Redesigning a nanobody against ATP synthase epsilon chain

The target was the ATP synthase epsilon chain of Corynebacterium diphtheriae: MADITVELVSVERMLWSGKASIVTAQTVEGEIGVLPGHEPLLAQLVDNGVVTIRPVDGDKLVAAVQGGFLSISKEKVTILAEYAIWADEVNTAESESHLQADDEISKARAEAELKAVRRKAEA

The starting nanobody, numbered sequentially along its chain, was: EVQLVESGGGLVQPGRSLTLSCAASGFVSSILLYGWYRQAPGKQRELVAAIFRRLTDLADSVKGRFTISRDNAKNSIYLQMNSLRPEDTALYYCAAQDRDRPGLIYWGQGTQVTVSS

The predicted pose of the binder on its target:
Amino acid sequence: MADITVELVSVERMLWSGKASIVTAQTVEGEIGVLPGHEPLLAQLVDNGVVTIRPVDGDKLVAAVQGGFLSISKEKVTILAEYAIWADEVNTAESESHLQADDEISKARAEAELKAVRRKAEA
Amino acid sequence: EVQLVESGGGLVQPGRSLTLSCAASGFVSSILLYGWYRQAPGKQRELVAAIFRRLTDLADSVKGRFTISRDNAKNSIYLQMNSLRPEDTALYYCAAQDRDRPGLIYWGQGTQVTVSS
Repeated sequence: MADITVELVSVERMLWSGKASIVTAQTVEGEIGVLPGHEPLLAQLVDNGVVTIRPVDGDKLVAAVQGGFLSISKEKVTILAEYAIWADEVNTAESESHLQADDEISKARAEAELKAVRRKAEA
Repeated sequence: EVQLVESGGGLVQPGRSLTLSCAASGFVSSILLYGWYRQAPGKQRELVAAIFRRLTDLADSVKGRFTISRDNAKNSIYLQMNSLRPEDTALYYCAAQDRDRPGLIYWGQGTQVTVSS
């Protein structure tokens, strides 16, 4: 079974490293699905996006990602995020309270968090 | 509308250091993602380092030897290259991706780095 090596890293921690069958990310050019053999690419992520990872062994992983970029090489896919949190770690009520924040970063993080919760529930 | 000018290349002996600079001018306010690429003769162009705001990524082949940084006041991107090896010999390019015009990549003309005895 073909796979790709994936790293998801934020400023504060490495969230995940492992093998996956597909990774999706929301770039400024649109949502992209990365399969084994994808051509090299460097792409900026939206400020309020979602990354999904389908591990070769295990359930779908969904993360809120606020900012950063996607780097695809022959060997691996790296998602470097200014902020990232697993959908399962999100406090939905707290996220909803920040949707009206004056601070654009707080608002973008809240948007990403709520998107990730929805994306996790859809599967 | 964006111009990139690289400098700092040259001929050096193995083990020495060089700092490459990339000066960006024009409408640079929407440029958040910069990269350094290199291309050796007969090889495909490869990403060496990328920087988005303060997040950085380095190719595995240069980790521990190279660092990338930026100076927003000068609109400049730097590649510090330490412990240079003959296999680092290449034409090095700076590239910039415009947030507001996705898909558009601006390229510099390149600066040559040659590492030999």

All structures and outcomes here were predicted by computer, and none was measured in the lab.

The first design swapped L to T at position 32 and L to W at 33, both in the CDR1 loop, and R to K at 53 in CDR2. Predicted binding was weaker, so the starting nanobody remained the parent. Its L33 had packed against target L42, A43, Q44 and F69, whereas W33 reached only L42 and F69. The new T32 leaned on target Q44, and K53 kept the salt bridge to target E82. Tryptophan may have been too bulky, though it was not tested alone.

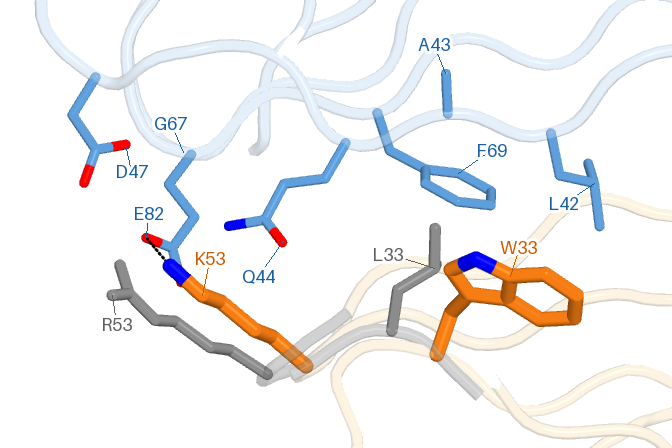
L to W at 33 and R to K at 53, with old side chains gray, new ones orange, and target residues including L42, F69 and E82 blue. Each close-up shows one of several predicted models, with close polar atoms joined by dashes; the text follows the consensus of the predictions, so the two can differ.

Next came two CDR2 swaps, F to Y at position 52 and D to N at 57. The modelled interface improved, and this design became the parent. Tyrosine kept the ring's contacts with target Q44, G68, F69 and E82, reached G67, and hydrogen-bonded to the G68 backbone. N57 still lay against target F69 and L80 but lost aspartate's hydrogen bond to S71. A hydroxyl plausibly suited the accessible backbone of those glycines, but either swap could have supplied the gain.

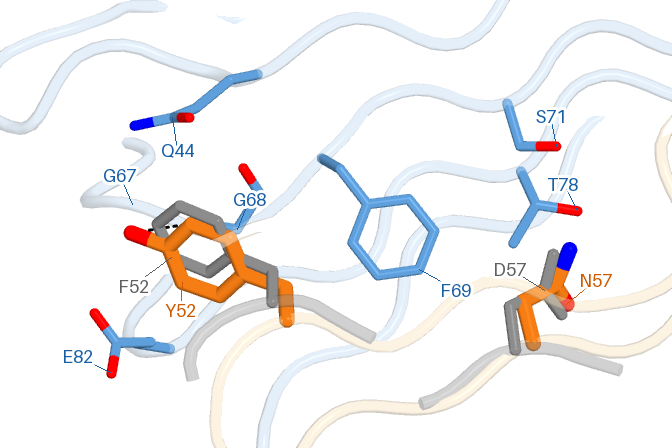
F to Y at 52 and D to N at 57, beside target G67, G68, F69 and S71.

Swapping N to D at position 57 and L to Y at 58 in CDR2, with D to G at 100 in CDR3, gave a poorer predicted binder. D57 regained its bond to target S71, while binder positions 58 and 100 made no lasting contact before or after. Nearby, the nanobody's Y52 lost its hold on target Q44, G67 and the G68 backbone, so the cost may have been indirect.

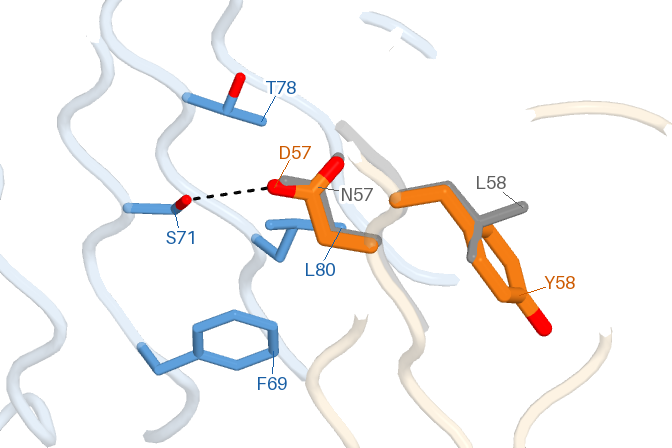
N to D at 57 and L to Y at 58, with target F69, S71, T78 and L80.

Another design paired L to F at position 33 with T to K at 56 in CDR2. It was predicted to diminish binding sharply. The nanobody shifted on the target, and both F33 and its A50 lost target L42. Position 56 only grazed the surface with either residue. As with tryptophan, a ring at 33 seemed to fit less well than branched leucine, although again other changes came with it.

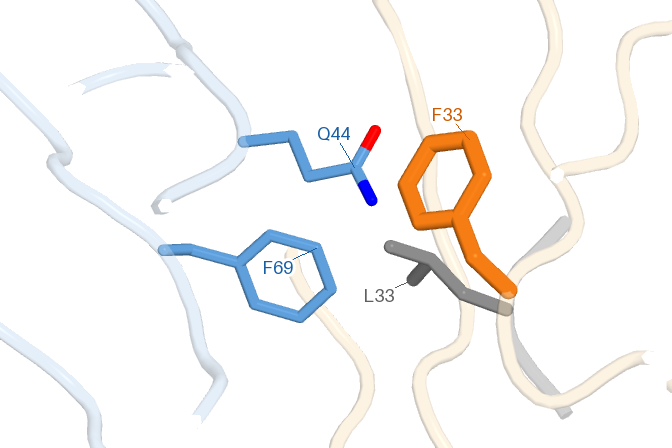
L to F at 33 near target Q44 and F69, with the old binder laid onto the new pose.

The combination of L to A at position 32, R to K at 53 and N to D at 57 left predicted binding about the same, and the parent stayed. A32, like leucine, merely brushed target Q44. K53 preserved the salt bridge to target E82, and D57 picked up target S71 and T78. The nanobody's Y52 traded its hydrogen bond with target G68 for one with E82, suggesting that the backbone bond was replaceable.

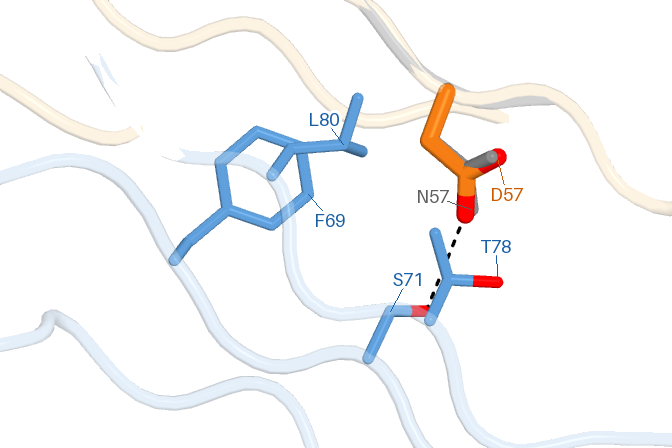
N to D at 57, alongside target F69, S71, T78 and L80.

With Y to T at position 52 and L to M at 55, both in CDR2, the modelled interface deteriorated severely. In the parent, Y52 had covered the target patch around G68 and F69, and L55 had rested on target L80, A81 and E82. The new design could not be placed reliably, leaving no contacts to compare. Small threonine probably could not cover the same ground as a ring.

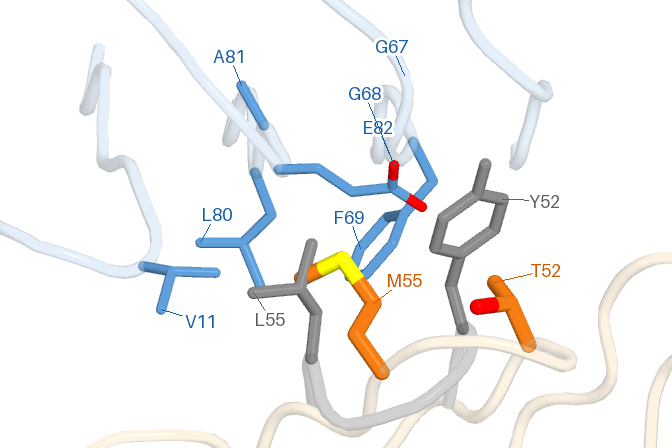
Y to T at 52 and L to M at 55, with target G68, F69, L80 and E82.

A single swap, L to E at position 32, was predicted to boost binding and was carried forward. Where leucine had hardly touched target Q44, glutamate formed a hydrogen bond with it. A carboxylate is a natural partner for a glutamine amide, which likely explained the gain. The neighbouring binder residue L33 also recovered target A43, while Y52 gave up its bond to the target G68 backbone.

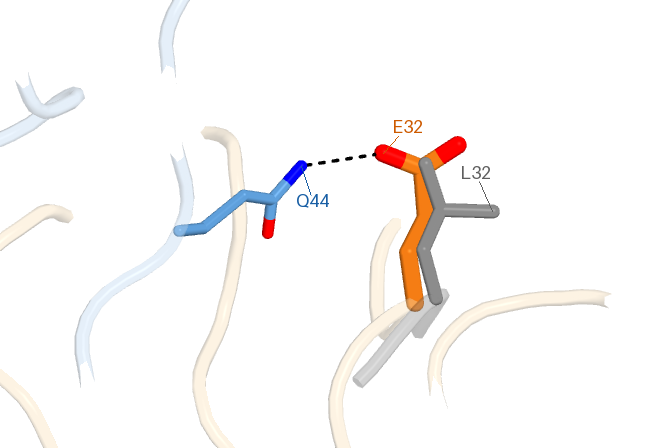
L to E at 32, next to target Q44.

Changing P to D at position 102 in CDR3 was predicted to be tolerated, with no advantage, and was not kept. Proline had packed on target V28 and E29, which aspartate only skimmed. CDR2 also lost packing on target E82, but the framework gained contacts, including a salt bridge from binder E46 to target K74. These changes may have cancelled out.

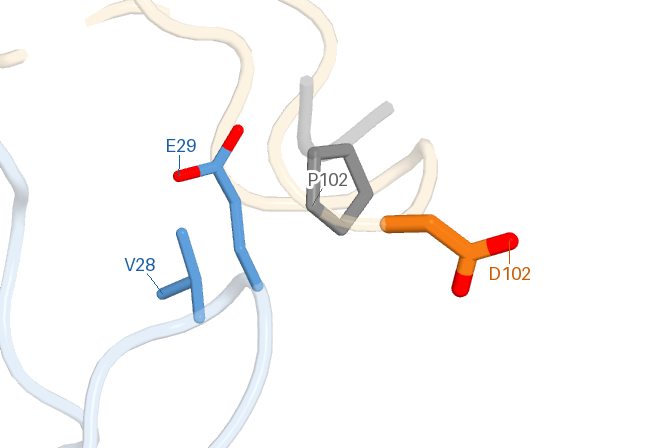
P to D at 102, by target V28 and E29.

The next design carried Y to Q at position 52 and L to Y at 55. Predicted binding was far weaker. No trustworthy arrangement of the complex emerged, so the fate of the parent's contacts around target F69 and L80 could not be read. A ring at 55 apparently did not make up for removing the one at 52.

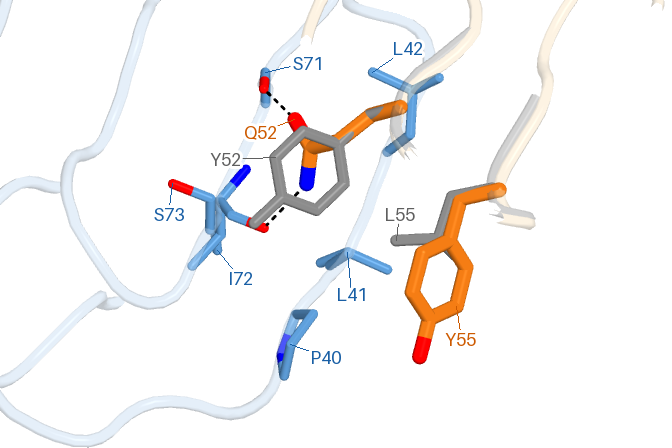
Y to Q at 52 and L to Y at 55 near target P40, L42, S71 and S73, with the old binder laid onto the new pose.

On its own, G to V at position 35 in CDR1 was predicted to be highly damaging. Valine packed on target L42, which glycine had scarcely reached. However, the nanobody's framework L47 lost that same leucine, and its L33 lost target A43 and Q44. Glycine's lack of a side chain probably left room for the surrounding residues to settle onto the target.

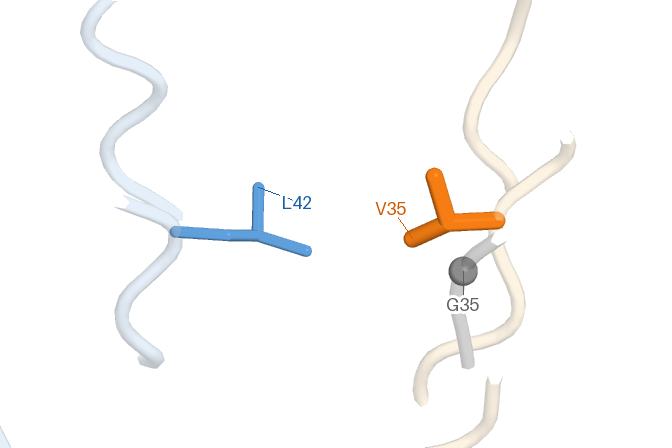
G to V at 35, facing target L42.

Pairing R to K at position 53 with N to V at 57 made little difference to predicted binding, and the parent was retained. Lysine again held the salt bridge to target E82, and valine lay on target F69 and L80 as asparagine had. This suggested that position 57 did not need a polar side chain.

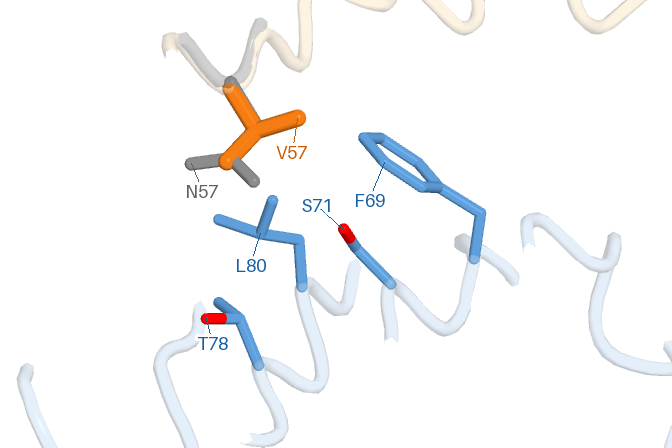
N to V at 57, among target F69, S71, T78 and L80.

The lone swap Y to N at position 52 produced a much poorer predicted binder. Tyrosine had spanned target Q44, G68, F69 and E82, and with asparagine the nanobody found no dependable placement. Here the loss could be assigned to position 52 alone, most likely because a small amide could not replace a broad aromatic surface.

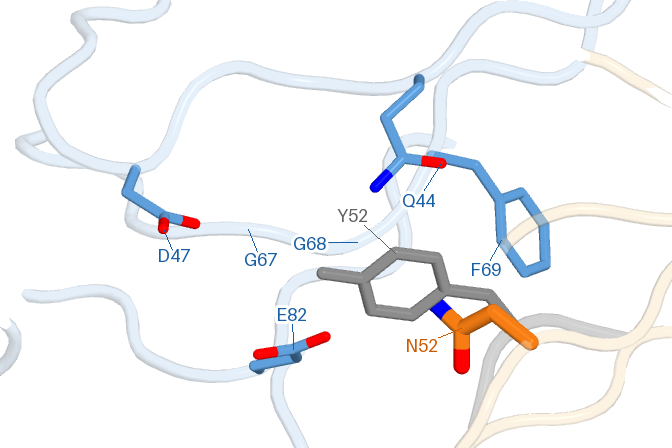
Y to N at 52, with target Q44, G68, F69 and E82.

After E to Q at position 32 and L to F at 55, the modelled interface deteriorated greatly. Q32 retained the hydrogen bond to target Q44. F55 kept target L80 but exchanged A81 and E82 for V11, and binder R53 and N57 lost packing too. The ring may have unsettled CDR2, though the missing charge at 32 could also have mattered.

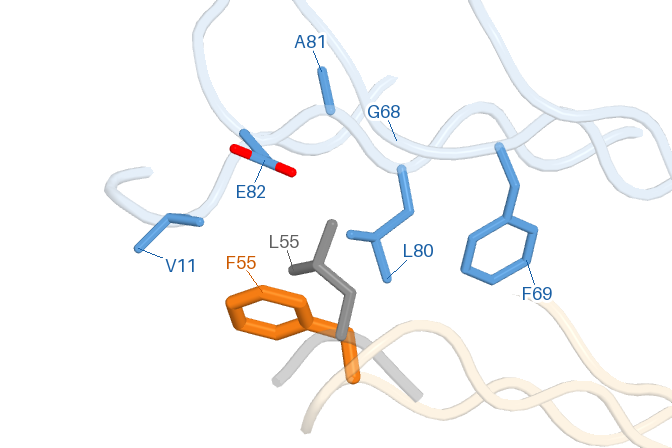
L to F at 55, near target V11, L80, A81 and E82.

A further design combined Y to N at position 52 with R to L at 99 in CDR3. Predicted binding was much weaker. The parent's R99 had only glanced off target V28 and Q44, and the new complex was too uncertain to interpret. Asparagine at 52 had already caused such a loss by itself, and leucine at 99 did not rescue it.

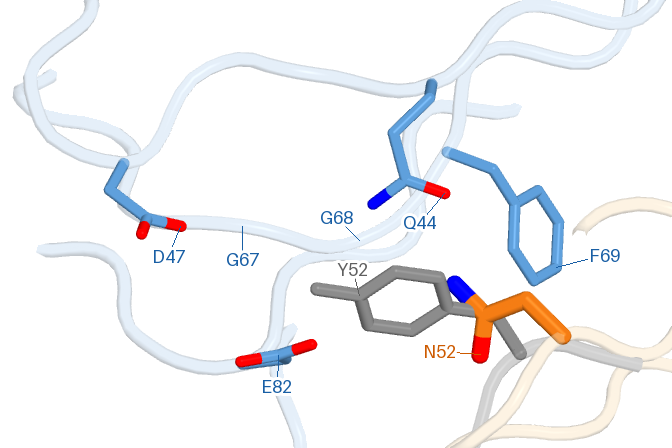
Y to N at 52, shown against target Q44, G67, G68, F69 and E82.

Then came R to K at position 53, N to D at 57 and, in CDR3, Q to L at 97. Together they were predicted to be advantageous, and all were kept. Q97 had hydrogen-bonded to the backbone of target L42, whereas L97 packed against that residue. K53 maintained the salt bridge to target E82, which also gained a hydrogen bond from binder Y52, and D57 added target T78. Because the swaps at 53 and 57 had appeared in an earlier neutral design, leucine meeting leucine was a plausible source of the gain, but it was never isolated.

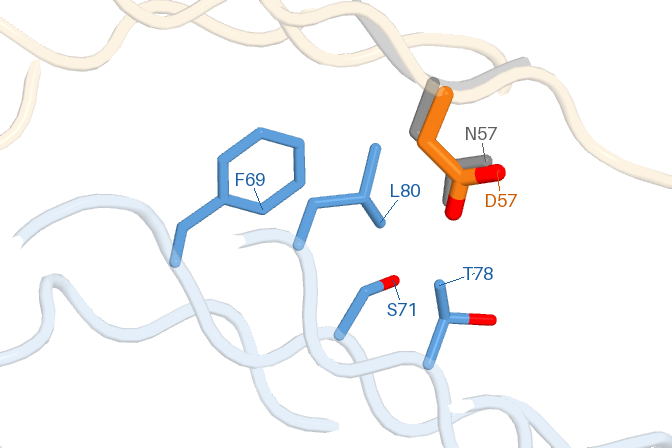
N to D at 57, with target F69, S71, T78 and L80.

That design was the best overall and a far better predicted binder than the start. It carried E32, Y52, K53 and L97, with position 57 back at its original aspartate: EVQLVESGGGLVQPGRSLTLSCAASGFVSSIELYGWYRQAPGKQRELVAAIYKRLTDLADSVKGRFTISRDNAKNSIYLQMNSLRPEDTALYYCAALDRDRPGLIYWGQGTQVTVSS

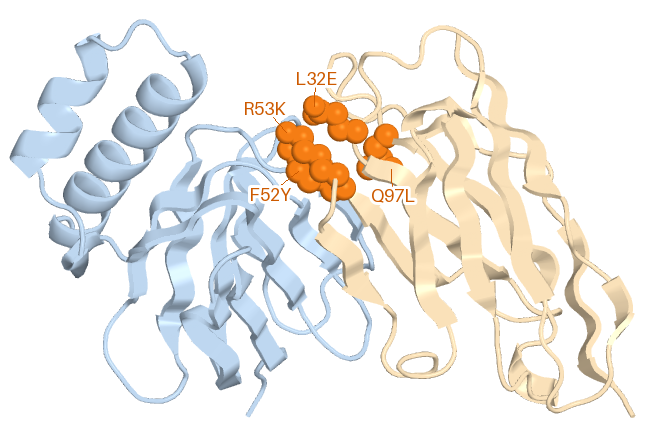
The final complex, with the target pale blue, the nanobody pale orange, and side chains that differ from the start as orange spheres.

For this target, the predictions favored close-fitting hydrophobic cover over its strand residues L42, F69 and L80. The binder supplied it with leucines at 33, 47, 55 and 97, a small A50 and, most clearly, an aromatic ring at 52, with glycine at 35 apparently leaving room. Around that core, they favored glutamate at 32 to hydrogen-bond with target Q44, and accepted either arginine or lysine at 53 opposite target E82. Binder positions 57 and 102 were more forgiving. The swaps to avoid were a smaller polar residue at 52, added bulk at 35 and, less certainly because they were never tested alone, aromatic rings in place of the leucines at 33 and 55.